# Tuning a minibinder against a Vibrio gigantis outer membrane protein

The target is an outer membrane beta-barrel protein from Vibrio gigantis.

Target sequence: MLLPSRLLLLSPLATLCFNANAAKPAHDVYSELGGSSISNGNTTTQAIHSKFGFYYYVTPFIALDVNWNQANSYTDGPKTKDFGSKYQGLGAAVKVQQPIMKNFSLYAKGGASYITFTESQWDNNIGSHVDTKESGLYPNASIGADMRTPWKNFSVNVNYNYQMLQDDYNASTFSIGFNYHFK

Starting binder sequence: DKLEELLDFLTEHYEFGVIMLILAYNDADDDDEEEKKFIIMMLKFLKKQYKIIFEEIKEEEEEQ

In silico complex, binder last:
């Protein structure tokens, strides 16, 4: 069903991670999966959140982050009239990390994502959900903790992310992630 | 269809996880057998989880 073309969309990012630096700055690939609450104060939607990206460390404490991030609500189905919301976007951020112990670091990130936000509302006249989409650049911030695993080039993280969205929406996301540290 | 959307969402994340592990395997030192064994174990785990999730969601859709 899913075609090799999805893997091709990820290939440029993977190529950058593998070949980005003959000059030896540290770089990582990462993925995160979590739960998100998308809200504008009147309507709240629960969603699954996914992010994958690349860190380029300019110093041991500061990295540039480029990522693809997305969320999709799971409470709106074809047999429910519940409000649905989702977003996807290409993000960039700066990560600042502070080692606390040998295998444990805290970090914060601040940046922005170019987000396509979709609202799905049930319309009784049509008998189905009706989607509206809007795209724009919106800021975000995260805090998290990173812990090394017994496998020396892998670490795990937990984080909280706040993403501003269109129409006074925001997403609060708690995620667990995996990092691979290239030599 | 929302179910299909969520399946595509999970599949995309799975595919990235597999790519990440393949890159890690190719980056690992040839003599670091512990890391390579871990990577293979994780690839097998992801393959099993994908089959379970996909089959369960497909069965639920067919019942509806």
């Amino acid at each position: 069903m899913l075609l090799p073309s999805r893997l091709l969309l990820l290939s440029p990012l993977a190529t950058l991670c593998f070949n980005a630096n003959a000059a030896k700055p540290a770089h990582d690939v990462y993925s995160e999966l979590g739960g998100s609450s998308i809200s504008n104060g009147n309507t709240t939607t629960q969603a699954i959140h996914s992010k994958f990206g690349f860190y380029y460390y300019v110093t041991p404490f500061i990295a540039l982050d480029v990522n693809w991030n997305q969320a999709n609500s799971y409470t709106d189905g074809p047999k429910t009239k519940d409000f649905g919301s989702k977003y996807q976007g290409l993000g960039a951020a700066v990560k600042v990390q502070q080692p606390i112990m040998k295998n444990f670091s805290l970090y914060a990130k601040g940046g922005a994502s170019y987000i396509t936000f979709t609202e799905s509302q049930w319309d009784n006249n049509i008998g189905s959900h009706v989607d509206t989409k809007e795209s724009g650049l919106y800021p975000n911030a995260s805090i998290g903790a990173d812990m090394r695993t017994p496998w020396k080039n892998f670490s795990v993280n937990v984080n909280y992310n706040y993403q501003m969205l269109q129409d006074d929406y925001n997403a609060s996301t708690f995620s667990i992630g995996f990092n691979y540290h290239f030599k | 269809d929302k179910l299909e959307e969520l399946l595509d969402f999970l599949t995309e994340h799975y595919e990235f996880g597999v790519i990440m592990l393949i890159l890690a395997y190719n980056d690992a030192d040839d003599d670091d057998e512990e890391e390579k064994k871990f990577i293979i174990m994780m690839l097998k785990f992801l393959k099993k989880q994908y089959k379970i999730i996909f089959e369960e969601i497909k069965e639920e859709e067919e019942e509806q």

All structures and outcomes here are computed rather than measured, with each effect reflecting how a model rates the predicted interface.

## The binder's two helices

Trial 1. What happens when each binder helix receives a tyrosine, with H13Y/F38Y?

Result: The pair is computed to be unfavorable. In the starting design, binder His13 hydrogen-bonds to target Ser50, while binder Phe38 rests against target Trp151 and Phe154. Extra bulk or a misplaced hydroxyl may be the cost, but the variant cannot be placed reliably enough to tell.

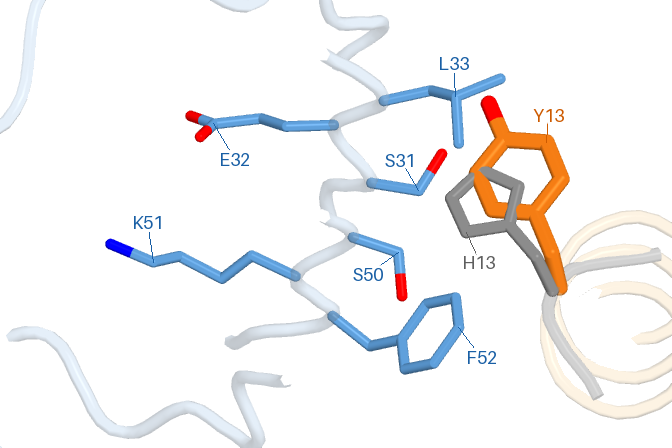
H13Y near target Ser31, Leu33 and Ser50, with the old side chain gray, the new one orange and target residues blue. Each close-up shows one of several predicted models, with close polar atoms joined by dashes; the text follows the consensus of the predictions, so the two can differ.

Trial 2. How does the starting design respond to the more hydrophobic side chains of A28M/E35I?

Result: The calculation strongly disfavors them. Binder Ala28 only grazes target Tyr180 and Lys183, whereas binder Glu35 hydrogen-bonds to target Asn153. Isoleucine cannot make that side-chain bond, which is one possible cause, although no dependable model of the complex emerges.

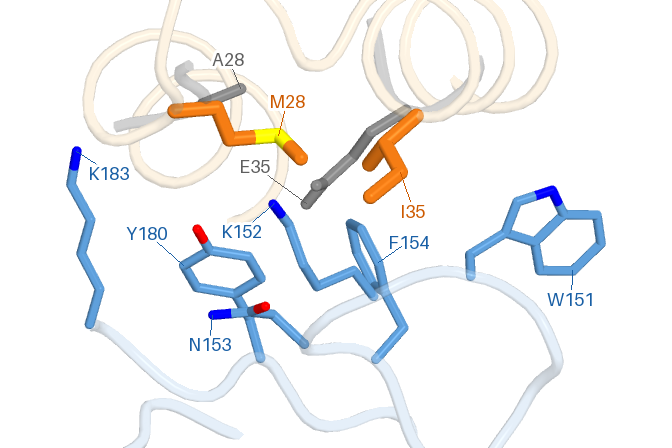
E35I and A28M with target Asn153, Phe154, Tyr180 and Lys183.

## The binder's ends and acidic loop

Trial 3. What does L6H/Q64D do at the two ends of the binder?

Result: It is inferior by the score, so the starting design stays. Like the leucine before it, binder His6 touches target Asn72 and Tyr74, and it adds a hydrogen bond to the backbone of target Ser73. However, binder Lys2 loses its packing against target Asp76 and Gly77, which may outweigh that gain. Binder position 64 has no stable contact in either form.

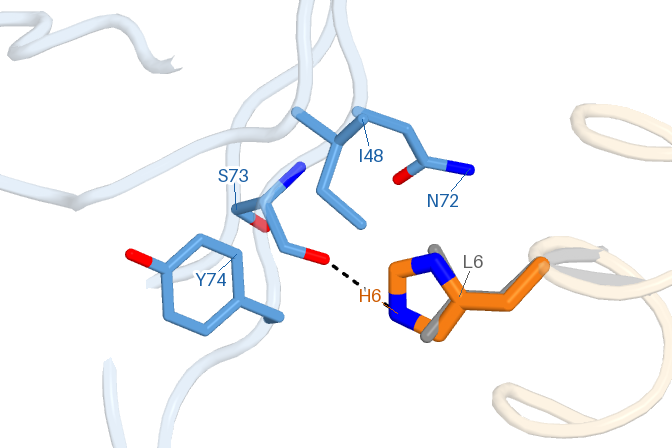
L6H beside target Asn72, Ser73 and Tyr74.

Trial 4. What if E5D/E12Q shortens one acidic binder side chain and neutralizes another?

Result: This is predicted to be beneficial, and both mutations carry forward. Binder Asp5 keeps the salt bridge to target Lys86, and binder Gln12 keeps the hydrogen bond to target Gln70 while losing contact with target Phe52. Removing a charge from this very acidic binder might help, but the contacts do not explain the gain.

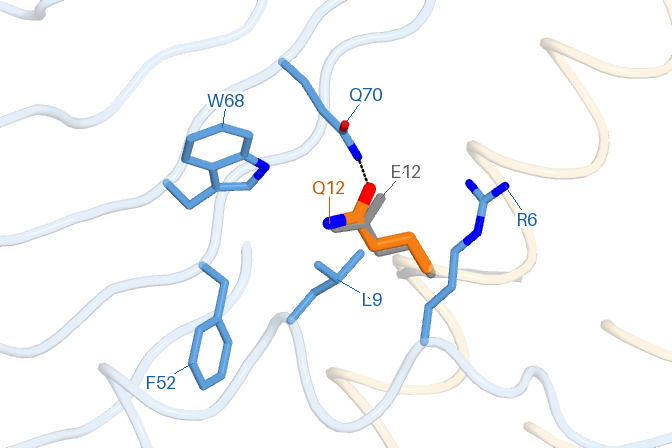
E12Q with target Phe52, Trp68 and Gln70.

Trial 5. How does removing two more negative charges, through D32S/E63Q, compare with the best design so far?

Result: The change is predicted to be about neutral and is not kept. Binder Asp32 pairs with target Lys152, whereas serine finds no lasting partner, and binder Asp29 also loses its bridge to that lysine. Binder position 63 stays off the interface. These salt bridges may contribute little, or new contacts, such as binder Phe16 against target Trp68, may compensate.

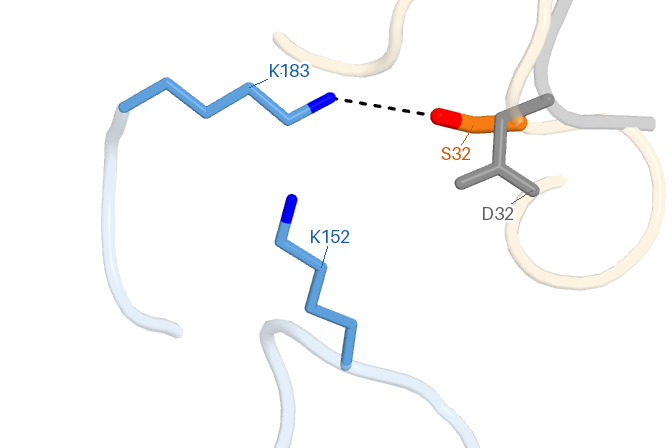
D32S near target Lys152 and Lys183.

Trial 6. What follows from the charge reversal and proline of K2E/E35P?

Result: The combination is computed to be highly unfavorable, and its placement is uncertain. Binder Lys2 forms a salt bridge with target Asp76, which glutamate would probably repel. Proline at binder position 35 cannot keep the hydrogen bond to target Asn153 and may distort the second helix. Either mutation could be responsible.

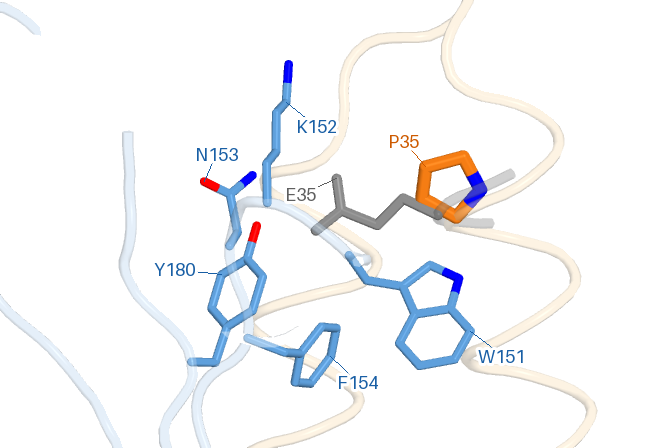
E35P laid onto the earlier design's pose, near target Lys152, Asn153 and Phe154.

## Along the binder's first helix

Trial 7. What comes of shrinking one binder leucine and enlarging another, with L6S/L23W?

Result: The calculation disfavors the pair. Binder Trp23 keeps the contact with target Phe182 and trades target Cys17 for Val29 and Phe54. Binder Ser6 gives up leucine's packing against target Asn72, and nearby binder Asp5 loses its salt bridge. Loosening at the start of the helix may cancel whatever the larger ring offers.

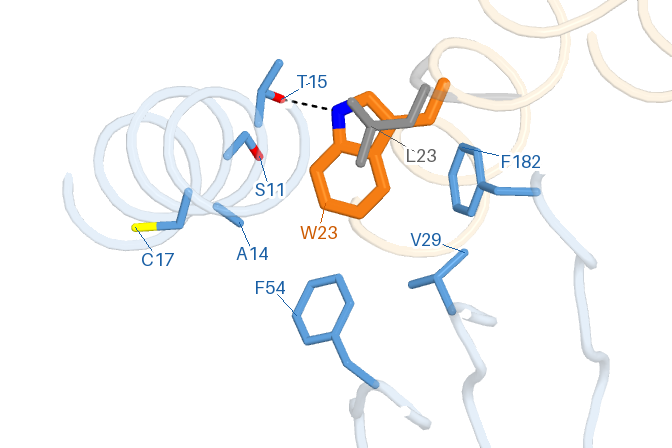
L23W among target Cys17, Val29, Phe54 and Phe182.

Trial 8. How does F16Y/L21A fare in the middle of the helix?

Result: It is far inferior by the score. Binder Phe16 touches target Leu10, Leu13, Tyr30, Ser31 and Phe52, but tyrosine retains only the last. Binder Ala21 no longer reaches target Phe154 as leucine does. Both losses plausibly matter, even though binder Met42 now meets that ring.

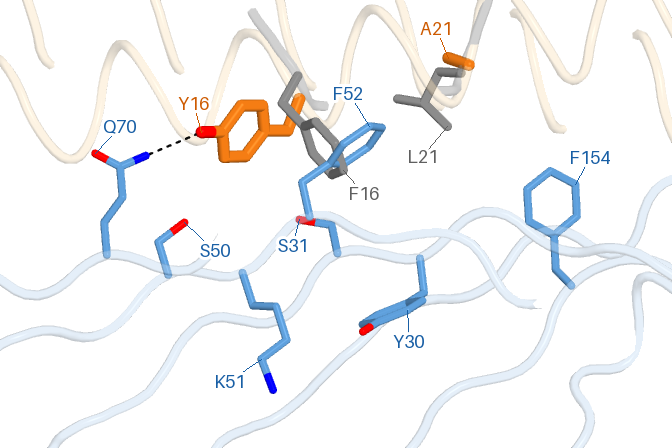
F16Y and L21A with target Tyr30, Ser31, Phe52 and Phe154.

Trial 9. What if two binder acids become hydrophobic, through E15W/D27L?

Result: The mutations are predicted to be strongly deleterious, leaving no trustworthy arrangement of the complex. Binder Glu15 lies against target Arg6, while binder Asp27 hydrogen-bonds to target Tyr180 and Lys183. Leucine's side chain cannot accept hydrogen bonds, so it probably disrupts that network, though the tryptophan may also contribute.

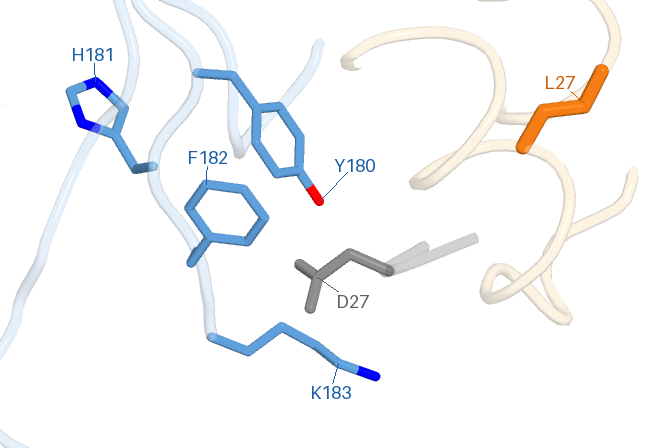
D27L laid onto the earlier design's pose, beside target Tyr180, Phe182 and Lys183.

Trial 10. What is the effect of exchanging two binder phenylalanines for nonaromatic side chains in F16I/F54M?

Result: The calculation heavily disfavors the exchange. Binder Ile16, like tyrosine earlier, keeps only target Phe52, and binder Met20 loses target Phe178, Asn179 and Tyr180. Binder position 54 has no consistent target partner before or after. This suggests, without isolating it, that the shape of binder Phe16 matters beyond its hydrophobicity.

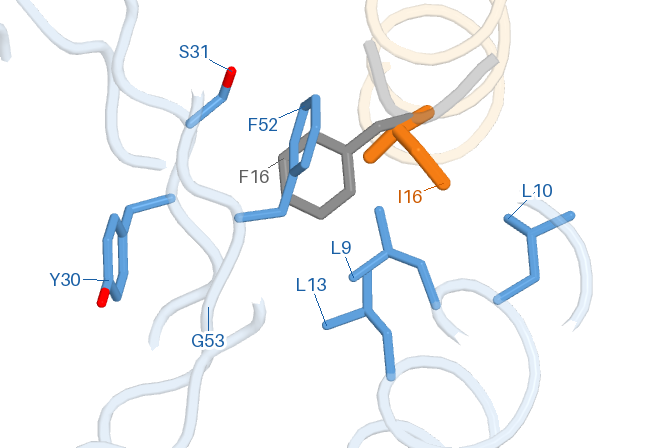
F16I with target Leu10, Leu13, Tyr30, Ser31 and Phe52.

Trial 11. How does the design respond to a methionine and an amide, with I19M/L21Q?

Result: The variant is computed to be very unfavorable. Binder Ile19 contacts target Leu10, and binder Leu21 contacts target Phe154. A polar glutamine may suit that aromatic surface poorly, but the new contacts cannot be modelled with confidence.

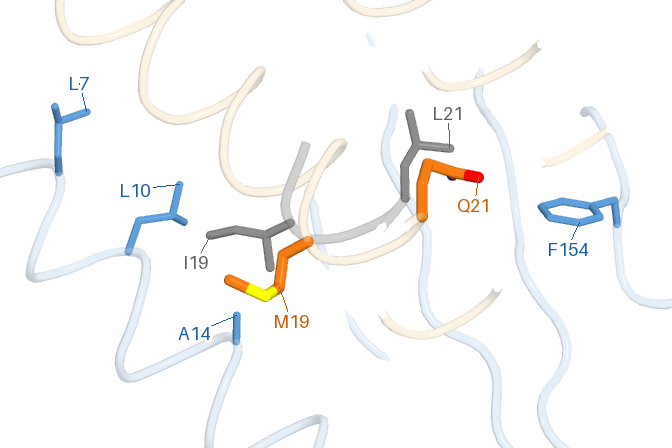
L21Q and I19M near target Leu10 and Phe154.

Trial 12. What about D8E/L21R, which lengthens a binder acid and adds a positive charge?

Result: By the score it is far inferior, and its position on the target is unresolved. Binder Asp8 only brushes target Arg6, so the loss of binder Leu21 against target Phe154 is the likelier cause. That fits the alanine and glutamine variants too, although each carries a second mutation.

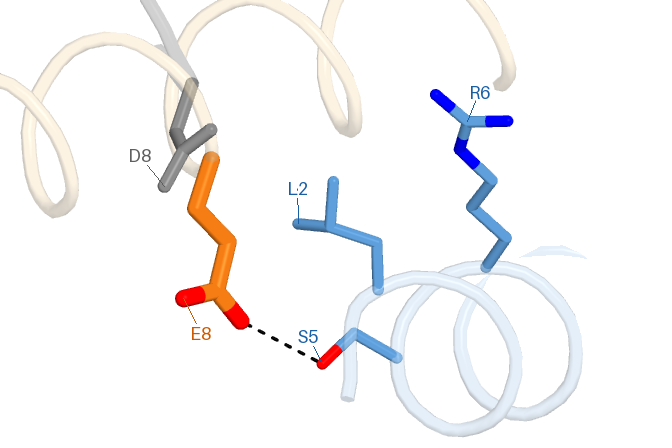
D8E near target Leu2, Ser5 and Arg6.

Trial 13. What happens with the small side chains of E15A/D27S?

Result: They are predicted to be deleterious. Binder Ala15 loses the contact with target Arg6. Binder Ser27 still hydrogen-bonds to target Tyr180 and touches target Phe182, but the bonds to target Lys183 disappear. Keeping part of the network may explain why the penalty is smaller than with E15W/D27L.

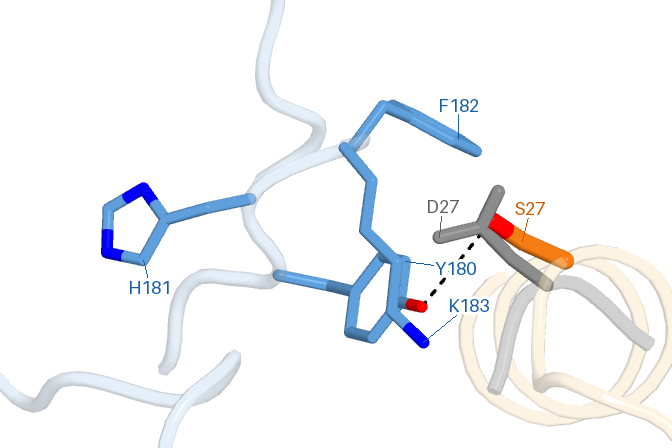
D27S beside target Tyr180, Phe182 and Lys183.

Trial 14. How does A24R/F54I, with one mutation in each helix, affect the design?

Result: It is strongly disfavored by the calculation, which finds no reliable placement. Binder Ala24 nestles against target Phe154 and Tyr180, where a long, charged arginine probably lacks room. Binder Phe54 has no regular target contact, though replacing it could affect the binder's own fold.

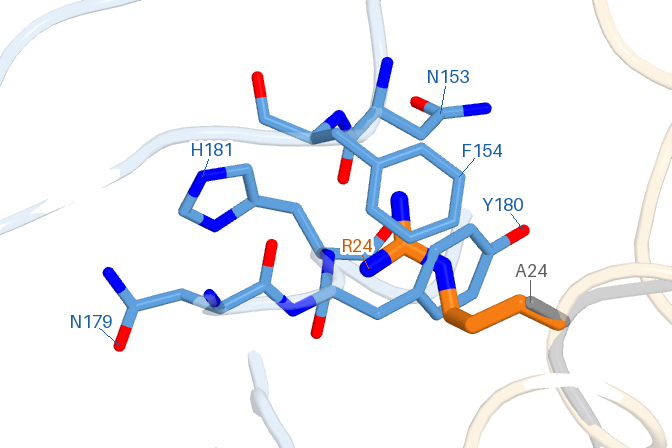
A24R laid onto the earlier design's pose, near target Phe154 and Tyr180.

## The target's polar strand surface and the interface rim

Trial 15. What if glutamine replaces both a binder lysine and a phenylalanine, in K2Q/F9Q?

Result: The pair is computed to be favorable and joins the best design so far. Binder Phe9 lies across target residues 48 to 50 and 70 to 72. Glutamine covers less of this patch but hydrogen-bonds to target Ser50, Asn72 and the backbone of Ile48. Binder Gln2 loses the salt bridge to target Asp76 while still bonding to target Ser73. Amides may suit this polar surface, but neither mutation can be credited alone.

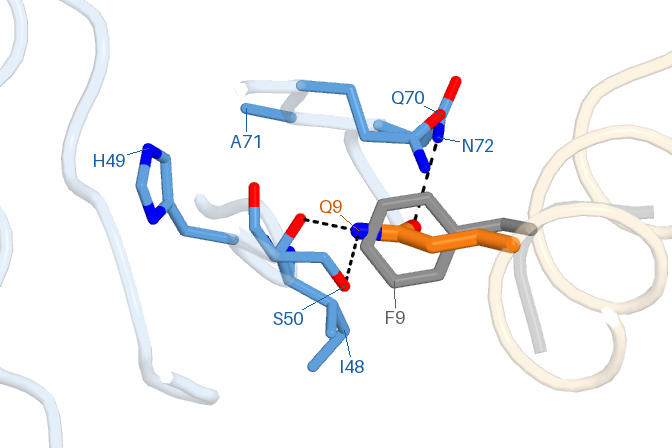
F9Q with target Ile48, Ser50, Gln70 and Asn72.

Trial 16. What does E15L/F54K do by removing a negative charge from one helix and adding a positive charge to the other?

Result: It is superior by the score, and both mutations are kept. Neither binder position holds a persistent target contact, either in the preceding design or in this one. Elsewhere, binder Gln64 gains contact with target Pro78, while binder Gln12 and His13 lose target Phe52. These shifts offer no clear explanation.

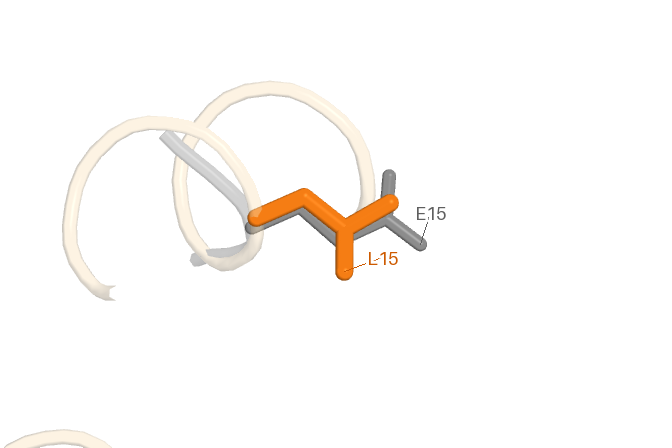
E15L, with no target residue close enough to be drawn.

## The whole interface

The best design overall carries K2Q/E5D/F9Q/E12Q/E15L/F54K. It is far superior to the start by the score, and its interface is predicted with confidence.

Final binder sequence: DQLEDLLDQLTQHYLFGVIMLILAYNDADDDDEEEKKFIIMMLKFLKKQYKIIKEEIKEEEEEQ

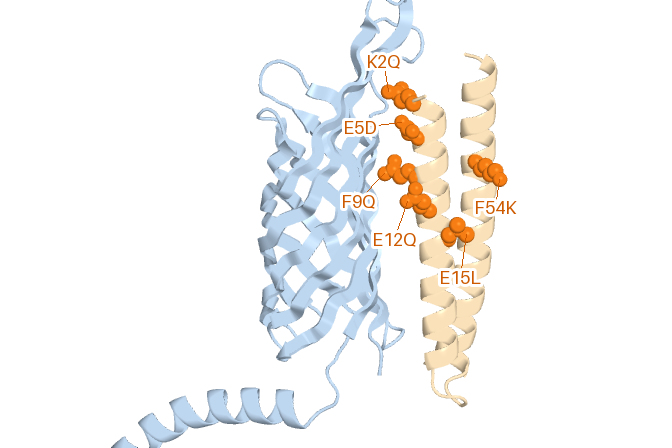
The final complex, with the target pale blue, the binder pale orange and side chains that differ from the start as orange spheres.

The predictions favor a long binder helix with a polar beginning, a hydrophobic middle and an acidic end. At the beginning, binder Gln2, Gln9 and Gln12 offer neutral hydrogen-bonding groups to target Ser73, Ser50, Asn72 and Gln70, while binder Asp5 pairs with target Lys86. Binder Leu6 and His13 add packing.

In the middle, the calculations favor binder Phe16 against target Phe52, binder Met20 across the neighboring strands, and binder Leu21 and a small Ala24 against target Phe154, supported by binder Phe38 and Ile39. Beyond these, binder Asp27 hydrogen-bonds to target Tyr180 and Lys183, and binder Glu35 to target Asn153.

Because every trial pairs mutations, advice on single positions remains an inference. The predictions argue against replacing binder Phe16, putting small or polar residues at position 21, crowding position 24, or removing the hydrogen-bonding acids at positions 27 and 35.